# Nanobody mutations at a site on a MerR family regulator

The target, a bacterial MerR family transcriptional regulator, poses a problem of mixed chemistry. At the site considered here, charged side chains sit beside hydrophobic ones on helices, next to loops with exposed backbone. A binder has to cover nonpolar surface while compensating the polar groups from which it displaces water. All structures and binding effects below are computed, not measured.

Target sequence: MAYYSIGDVAERCGINPVTLRAWQRRYGLLKPQRSEGGHRLFDEEDIQRIEEIKRWISNGVPVGKVKSITGNHQPGYGR

Starting nanobody (VHH): QVQLVETGGGLVQAGGSLRLSCATSGFNFIFQPFGWYRQAPGKERELVASIDSSGSTTYADSVKGRFTISRDNAKNTISLEMNSLKPDDTAVYYCNIGDGEEPDPENWGQGTQVTVSS

Computed backbone of the complex, before any changes:
Amino acid sequence: MAYYSIGDVAERCGINPVTLRAWQRRYGLLKPQRSEGGHRLFDEEDIQRIEEIKRWISNGVPVGKVKSITGNHQPGYGR
Amino acid sequence: QVQLVETGGGLVQAGGSLRLSCATSGFNFIFQPFGWYRQAPGKERELVASIDSSGSTTYADSVKGRFTISRDNAKNTISLEMNSLKPDDTAVYYCNIGDGEEPDPENWGQGTQVTVSS
């Protein structure tokens, strides 16, 4: 399917690229694919996941607790 | 348009205090972590303190117990309260989006000068 760069996703979702990287690295909320050059590639499922994270944070959930709330949706599980 | 504007710097005697403020615009403030950074002449820019969207903070060892970072989600501002200042704290101070490891390289402001005299 279509893949998007972190810059495209940041613009589309209204979330700065550094924040998206922190959501992945520090909080484990995202697991985008990697190109051969090591760049993050996001698909539509990843974008839906980003929007879900935004909704939880907007409702007052600390970012460090979002992973436990979003359940066991694991990379490669197709959920 | 993303903007970060630092204010509150100045000349202060060793042992004194200053409070820096960072006014932000052009992005969704509540989702972003922030950091305060400083750069002394001839040195690389270094992280001083960070604060995430939940208010969890980190500090460089050289400033622990003396500096306090805070955020105000209603005003979209970040502050750095600096107490017990030392000449080694002399630098230009910058705020930026980021968790401290990867600040946003495209949106550095002009910074605010802090000079601590002995």

Residues are numbered sequentially along each chain, not by an antibody scheme, and CDR1 to CDR3 are the binder's recognition loops. Each candidate is made from the running best and compared with it. At first this is the starting design, which has no reliable placement on the target.

## Candidate 1: I97V/P103L

In the binder's CDR3, I97V removes a methyl group and P103L replaces a rigid ring with a flexible hydrophobic side chain. Neither original residue has assignable contacts. The modelled interaction gets weaker, and the starting design stays. Placement remains uncertain, so contacts cannot explain the loss.

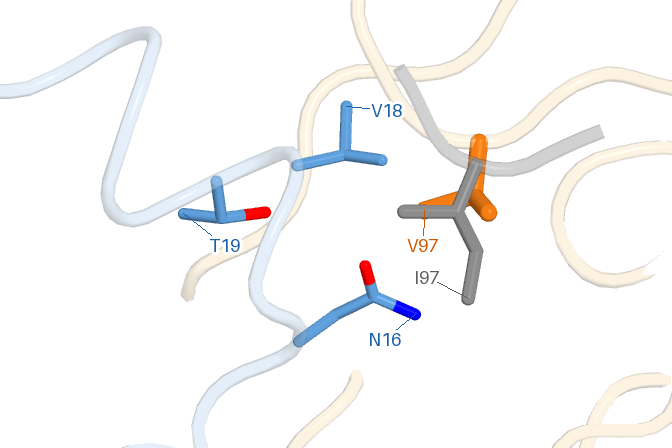
I97V near target N16, V18 and T19, with the old side chain gray, the new one orange and target residues blue. Dashes in these pictures mark polar contacts in a single prediction; some don't hold up in repeat predictions, and the text doesn't count them.

## Candidate 2: Q32M/G98P

Q32M exchanges a CDR1 amide for a thioether, and G98P restricts the CDR3 backbone, both at positions without known partners. The pair is expected to reduce affinity and is dropped. No dependable binding mode emerges, leaving lost polarity and lost flexibility as untested explanations.

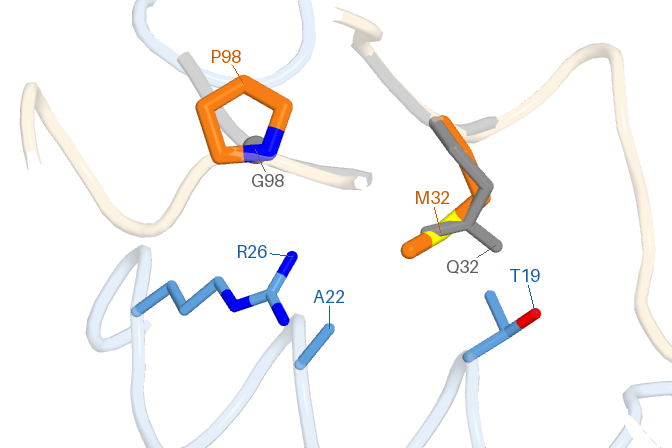
Q32M/G98P with target T19, A22 and R26, the old binder superimposed on the new pose.

## Candidate 3: E102L/P103V

Aliphatic side chains replace an acid and a proline in CDR3, neither with defined contacts. Predicted affinity is essentially unchanged, and the starting design remains the running best. The added hydrophobic surface does not settle the binder in any one orientation.

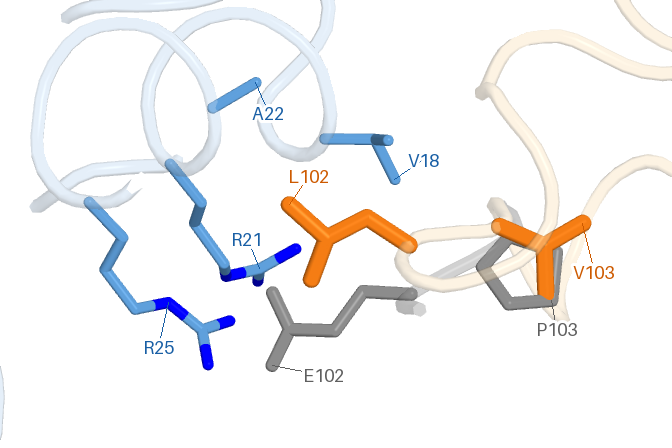
E102L/P103V with target V18, R21, A22 and R25.

## Candidate 4: F31M/E102Y

F31M removes an aromatic ring from CDR1, while E102Y puts one in place of a CDR3 acid. What the original residues touch is unresolved. The result is a weaker modelled interaction, and neither mutation is kept. With the complex still uncertain, the cost cannot be traced to either position.

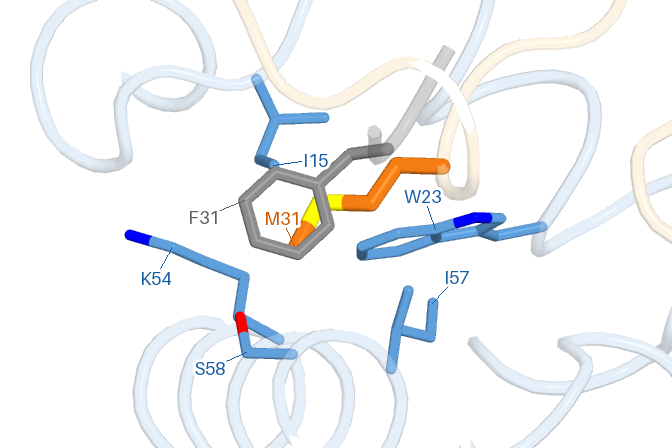
F31M with target I15, W23, K54, I57 and S58.

## Candidate 5: G98H/E102Y

Histidine and tyrosine add bulk to CDR3, replacing a glycine and a glutamate of unknown contacts. Affinity is expected to fall, so the starting design stands. This candidate also lacks a trustworthy placement. It shares E102Y with candidate 4, but neither isolates the tyrosine's effect.

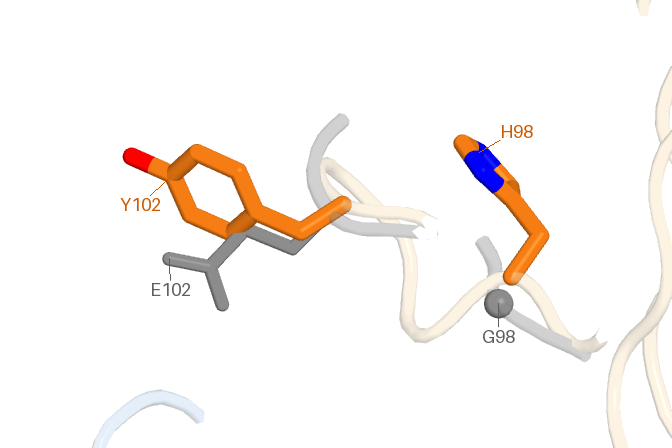
G98H/E102Y, the old binder superimposed on the new pose, with no target residue near enough to draw.

## Candidate 6: N28Q

N28Q lengthens a CDR1 amide, so far without an identifiable partner, by one methylene. The modelled interaction gets stronger, and this candidate becomes the running best.

The binder now has a defined placement. Its Q28 lies against target G14, shares a main-chain hydrogen bond with it, and also hydrogen-bonds to target K54 and the backbone of C13. The extra reach probably lets the amide meet polar groups that asparagine cannot.

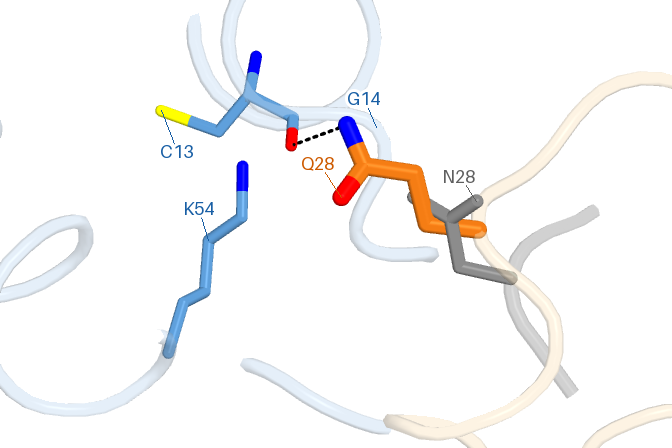
N28Q with target C13, G14 and K54.

## Candidate 7: E101F/P105V

Phenylalanine and valine replace E101 and P105, CDR3 residues with no persistent hold on the target. Together they are expected to enhance affinity, and both are carried forward.

Binder F101 grazes target R26, V105 makes no lasting contact, and binder E102 now rests against target V18. The new side chains touch so little that the benefit may come from how the loop sits, although their contributions are not separable.

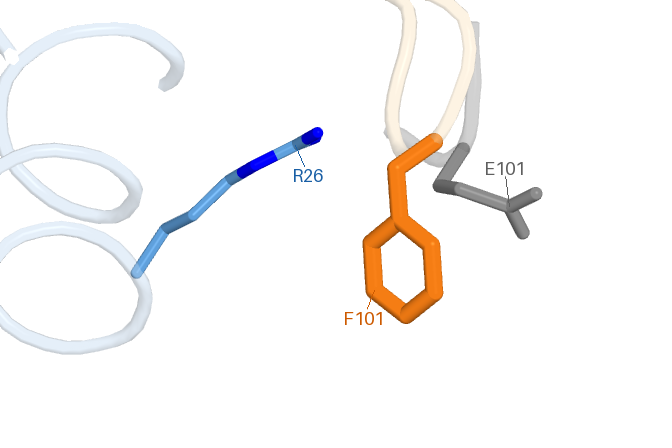
E101F with target R26.

## Candidate 8: E102D

E102D keeps the charge but shortens a CDR3 side chain that contacts target V18 and forms salt bridges with R21 and R25. The modelled interaction becomes much weaker, and the mutation is rejected. The binder can no longer be placed reliably, which suggests that this version of the loop needs glutamate's length to reach the arginines.

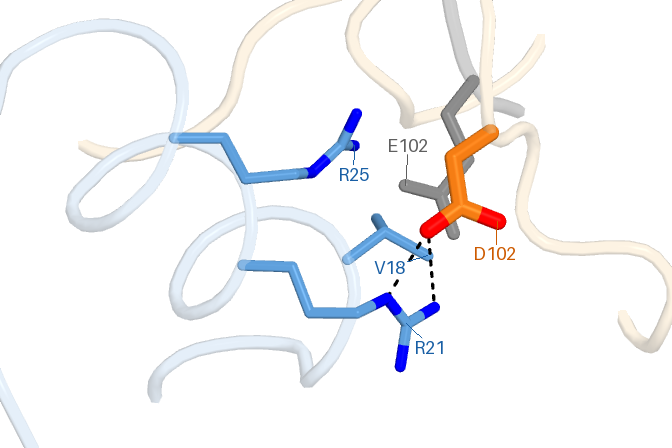
E102D with target V18, R21 and R25.

## Candidate 9: F27S

Serine replaces F27, a CDR1 aromatic residue that only brushes target G14. A large reduction in affinity is expected, and F27 stays.

S27 has no stable target contact, and its neighbours rearrange. Binder Q28 gains contacts with target I15 and N16 but loses its hydrogen bond to K54, while binder Q32 loses its bond to the G14 backbone. The ring may therefore support the shape of CDR1 despite touching little of the target.

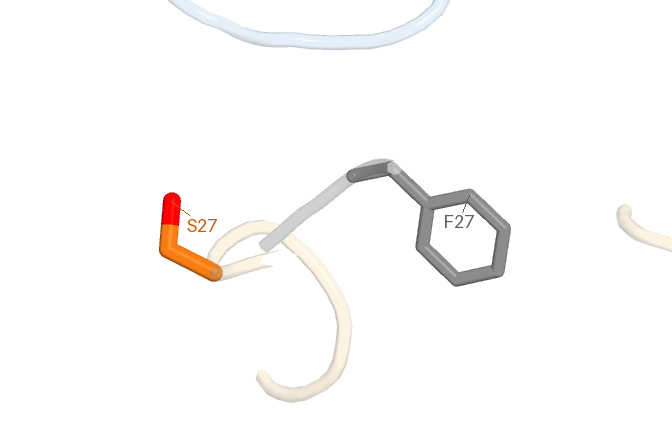
F27S, the old binder superimposed on the new pose, with no target residue within drawing distance.

## Candidate 10: Q28L/Q32Y/P103I

This candidate removes two CDR1 amides and a CDR3 proline. Binder Q28 hydrogen-bonds with target G14 and K54, Q32 with T19 and the backbone of G14 and N16, and P103 skims V18. The modelled interaction weakens sharply, leaving the running best unchanged.

No defined placement survives. Loss of polar anchoring is a plausible cause, since a leucine side chain cannot hydrogen-bond and tyrosine is much bulkier than glutamine, but P103I may contribute too.

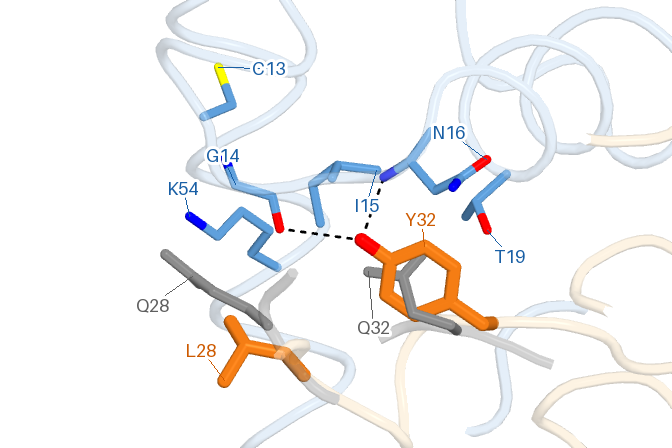
Q28L/Q32Y with target C13, G14, I15, N16, T19 and K54.

## Candidate 11: Q32E/F34L

In CDR1, Q32E turns the amide that bonds to target G14, N16 and T19 into a carboxylate. F34L shrinks a residue with no regular target contact. The combination is expected to enhance affinity and becomes the running best.

E32 retains hydrogen bonds to T19 and the N16 backbone and fits closely against both residues, while L34 stays uninvolved. Binder F101 gains contact with target R25, and binder D104 with N16, although Q28 loses its bond to target K54. Glutamate may suit this spot as a strong hydrogen-bond acceptor of glutamine's size, but an indirect effect of L34 is also possible.

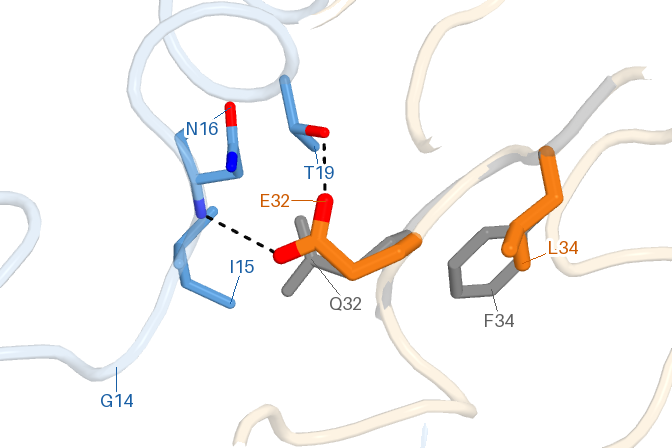
Q32E/F34L with target G14, I15, N16 and T19.

## Candidate 12: S54Y/P103R

S54Y enlarges a CDR2 residue lying against target P62, and P103R puts a positive charge where CDR3 lightly touches target V18. Predicted affinity drops steeply, and both mutations are discarded.

Y54 spreads over target I57, G60, V61 and P62 and hydrogen-bonds to the I57 backbone, whereas R103 finds no steady partner. Binder F101 and E102 gain contacts, but P33 leaves target T19 and D104 leaves N16. An arginine near the target's own arginines may be repelled, or the tyrosine may displace the binder. Added contacts alone do not ensure a better prediction.

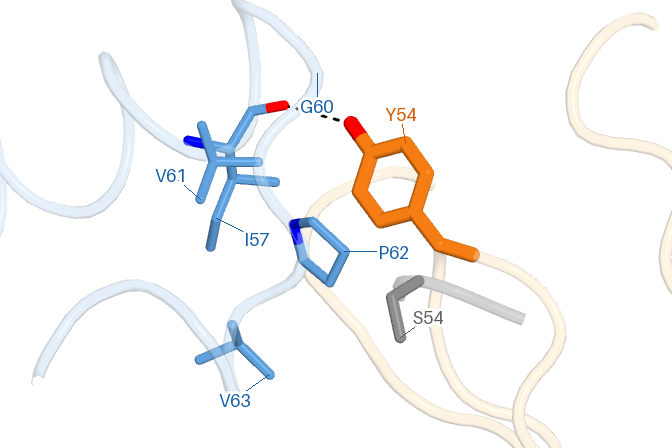
S54Y with target I57, G60, V61, P62 and V63.

## Candidate 13: E102D

E102D recurs, now with Q32E/F34L in place, where binder E102 contacts target V18 and pairs with R21. The modelled interaction gets much weaker, so glutamate is retained. D102 preserves both interactions, and the only loss is the close fit of binder D104 against target N16. The contacts do not account for so large an effect.

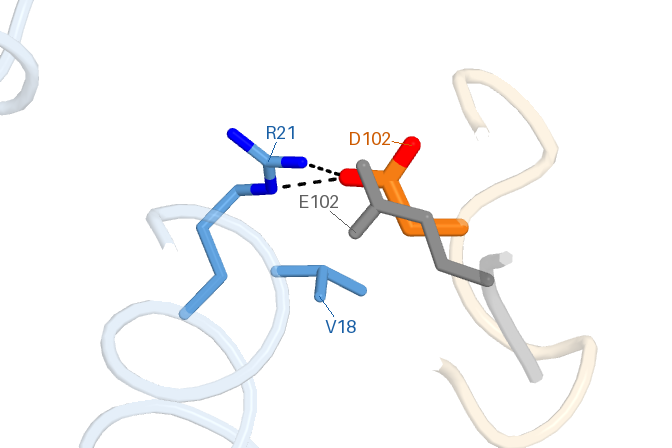
E102D with target V18 and R21.

## Candidate 14: E32Q/F101E/E102D

Two reversions accompany the shorter acid at position 102. In the running best, E32 bonds to target N16 and T19, F101 leans on R25, and E102 meets V18 and R21. The set is expected to reduce affinity greatly and is not adopted.

The binding mode becomes uncertain. E102D alone is already costly in this background, so any further cost of the reversions cannot be distinguished.

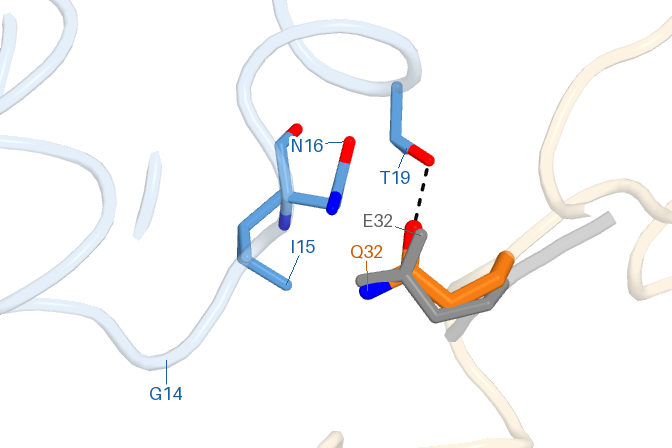
E32Q with target G14, I15, N16 and T19.

## Candidate 15: P33L/E102D/P103T

Here E102D comes with the replacement of prolines in CDR1 and CDR3. Beforehand, binder P33 rests on target T19, E102 engages V18 and R21, and P103 has marginal contact with V18. The modelled interaction strengthens, and all three mutations enter the running best.

The L33 backbone hydrogen-bonds to T19, possibly using the amide hydrogen that proline lacks. D102 sits against V18 and R21 and forms a salt bridge with the latter, while T103 has no sustained contact. Binder D104 switches from target N16 to a salt bridge with R21, and binder I97 and D52 gain contact with target V18 and V63, respectively. Since E102D alone is unfavorable, removing one or both prolines probably lets the loops settle in a way that accommodates aspartate.

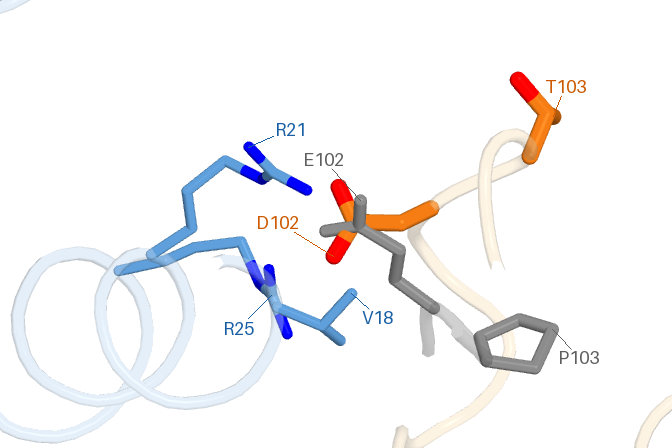
E102D/P103T with target V18, R21 and R25.

## Candidate 16: D102S/D104S

Serines replace the CDR3 aspartates that form salt bridges with target R21, of which D102 also contacts V18. Affinity is expected to be far lower, and the aspartates stay.

S102 still lies against V18 and S104 just reaches it, but the salt bridges are gone. Charge pairing with R21 thus appears important, and a neutral hydroxyl seems a poor substitute, although the share of each acid is unknown.

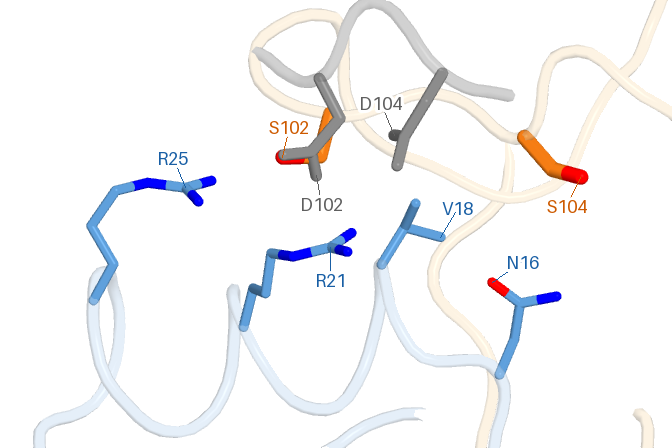
D102S/D104S with target N16, V18, R21 and R25.

## Candidate 17: F31L/I97R

F31L removes the CDR1 ring nestled among target I15, K54 and I57. I97R places a charge where CDR3 contacts target N16 and V18. The outcome is a much weaker modelled interaction, and the running best holds.

L31 keeps the same neighbours, whereas R97 retains N16 but loses V18. Leucine may fill its patch less fully, and arginine may be ill suited to a nonpolar spot near target R21. Either could explain the loss.

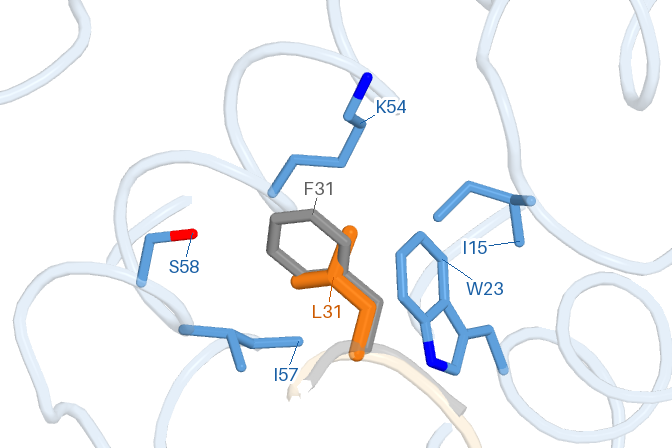
F31L with target I15, W23, K54, I57 and S58.

## The design carrying N28Q/Q32E/P33L/F34L/E101F/E102D/P103T/P105V

Candidate 15 is the best overall, with a confidently predicted interface and a modelled interaction far stronger than that of the starting design.

Final sequence: QVQLVETGGGLVQAGGSLRLSCATSGFQFIFELLGWYRQAPGKERELVASIDSSGSTTYADSVKGRFTISRDNAKNTISLEMNSLKPDDTAVYYCNIGDGFDTDVENWGQGTQVTVSS

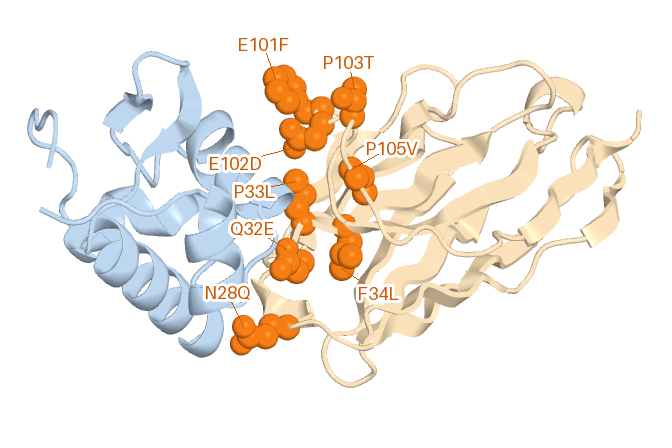
The final complex, with the target pale blue, the binder pale orange and side chains that differ from the start as orange spheres.

Along the target stretch from C13 to T19, the predictions favor hydrogen-bonding groups in CDR1. Binder Q28 reaches the backbone of C13 and G14, E32 bonds to N16 and T19, and the L33 main chain also meets T19.

Against the target's arginine-rich helix, they favor an acidic CDR3, with binder D102 and D104 paired with R21, and D99 with R25 and R26. Hydrophobic side chains flank these polar contacts: binder F31 against target I15, K54 and I57, I97 against N16 and V18, and F101 against R25. In CDR2, D52 bonds to target Y27 and touches V63, while the small S54 lies on P62.

The predictions disfavor replacing binder F27 with serine, and shortening the acid at position 102 while P33 and P103 remain. On the evidence of combined mutations, they also argue against neutralizing the acids facing target R21, adding arginine to CDR3, and trading the polar side chains at binder positions 28 and 32 for more hydrophobic ones.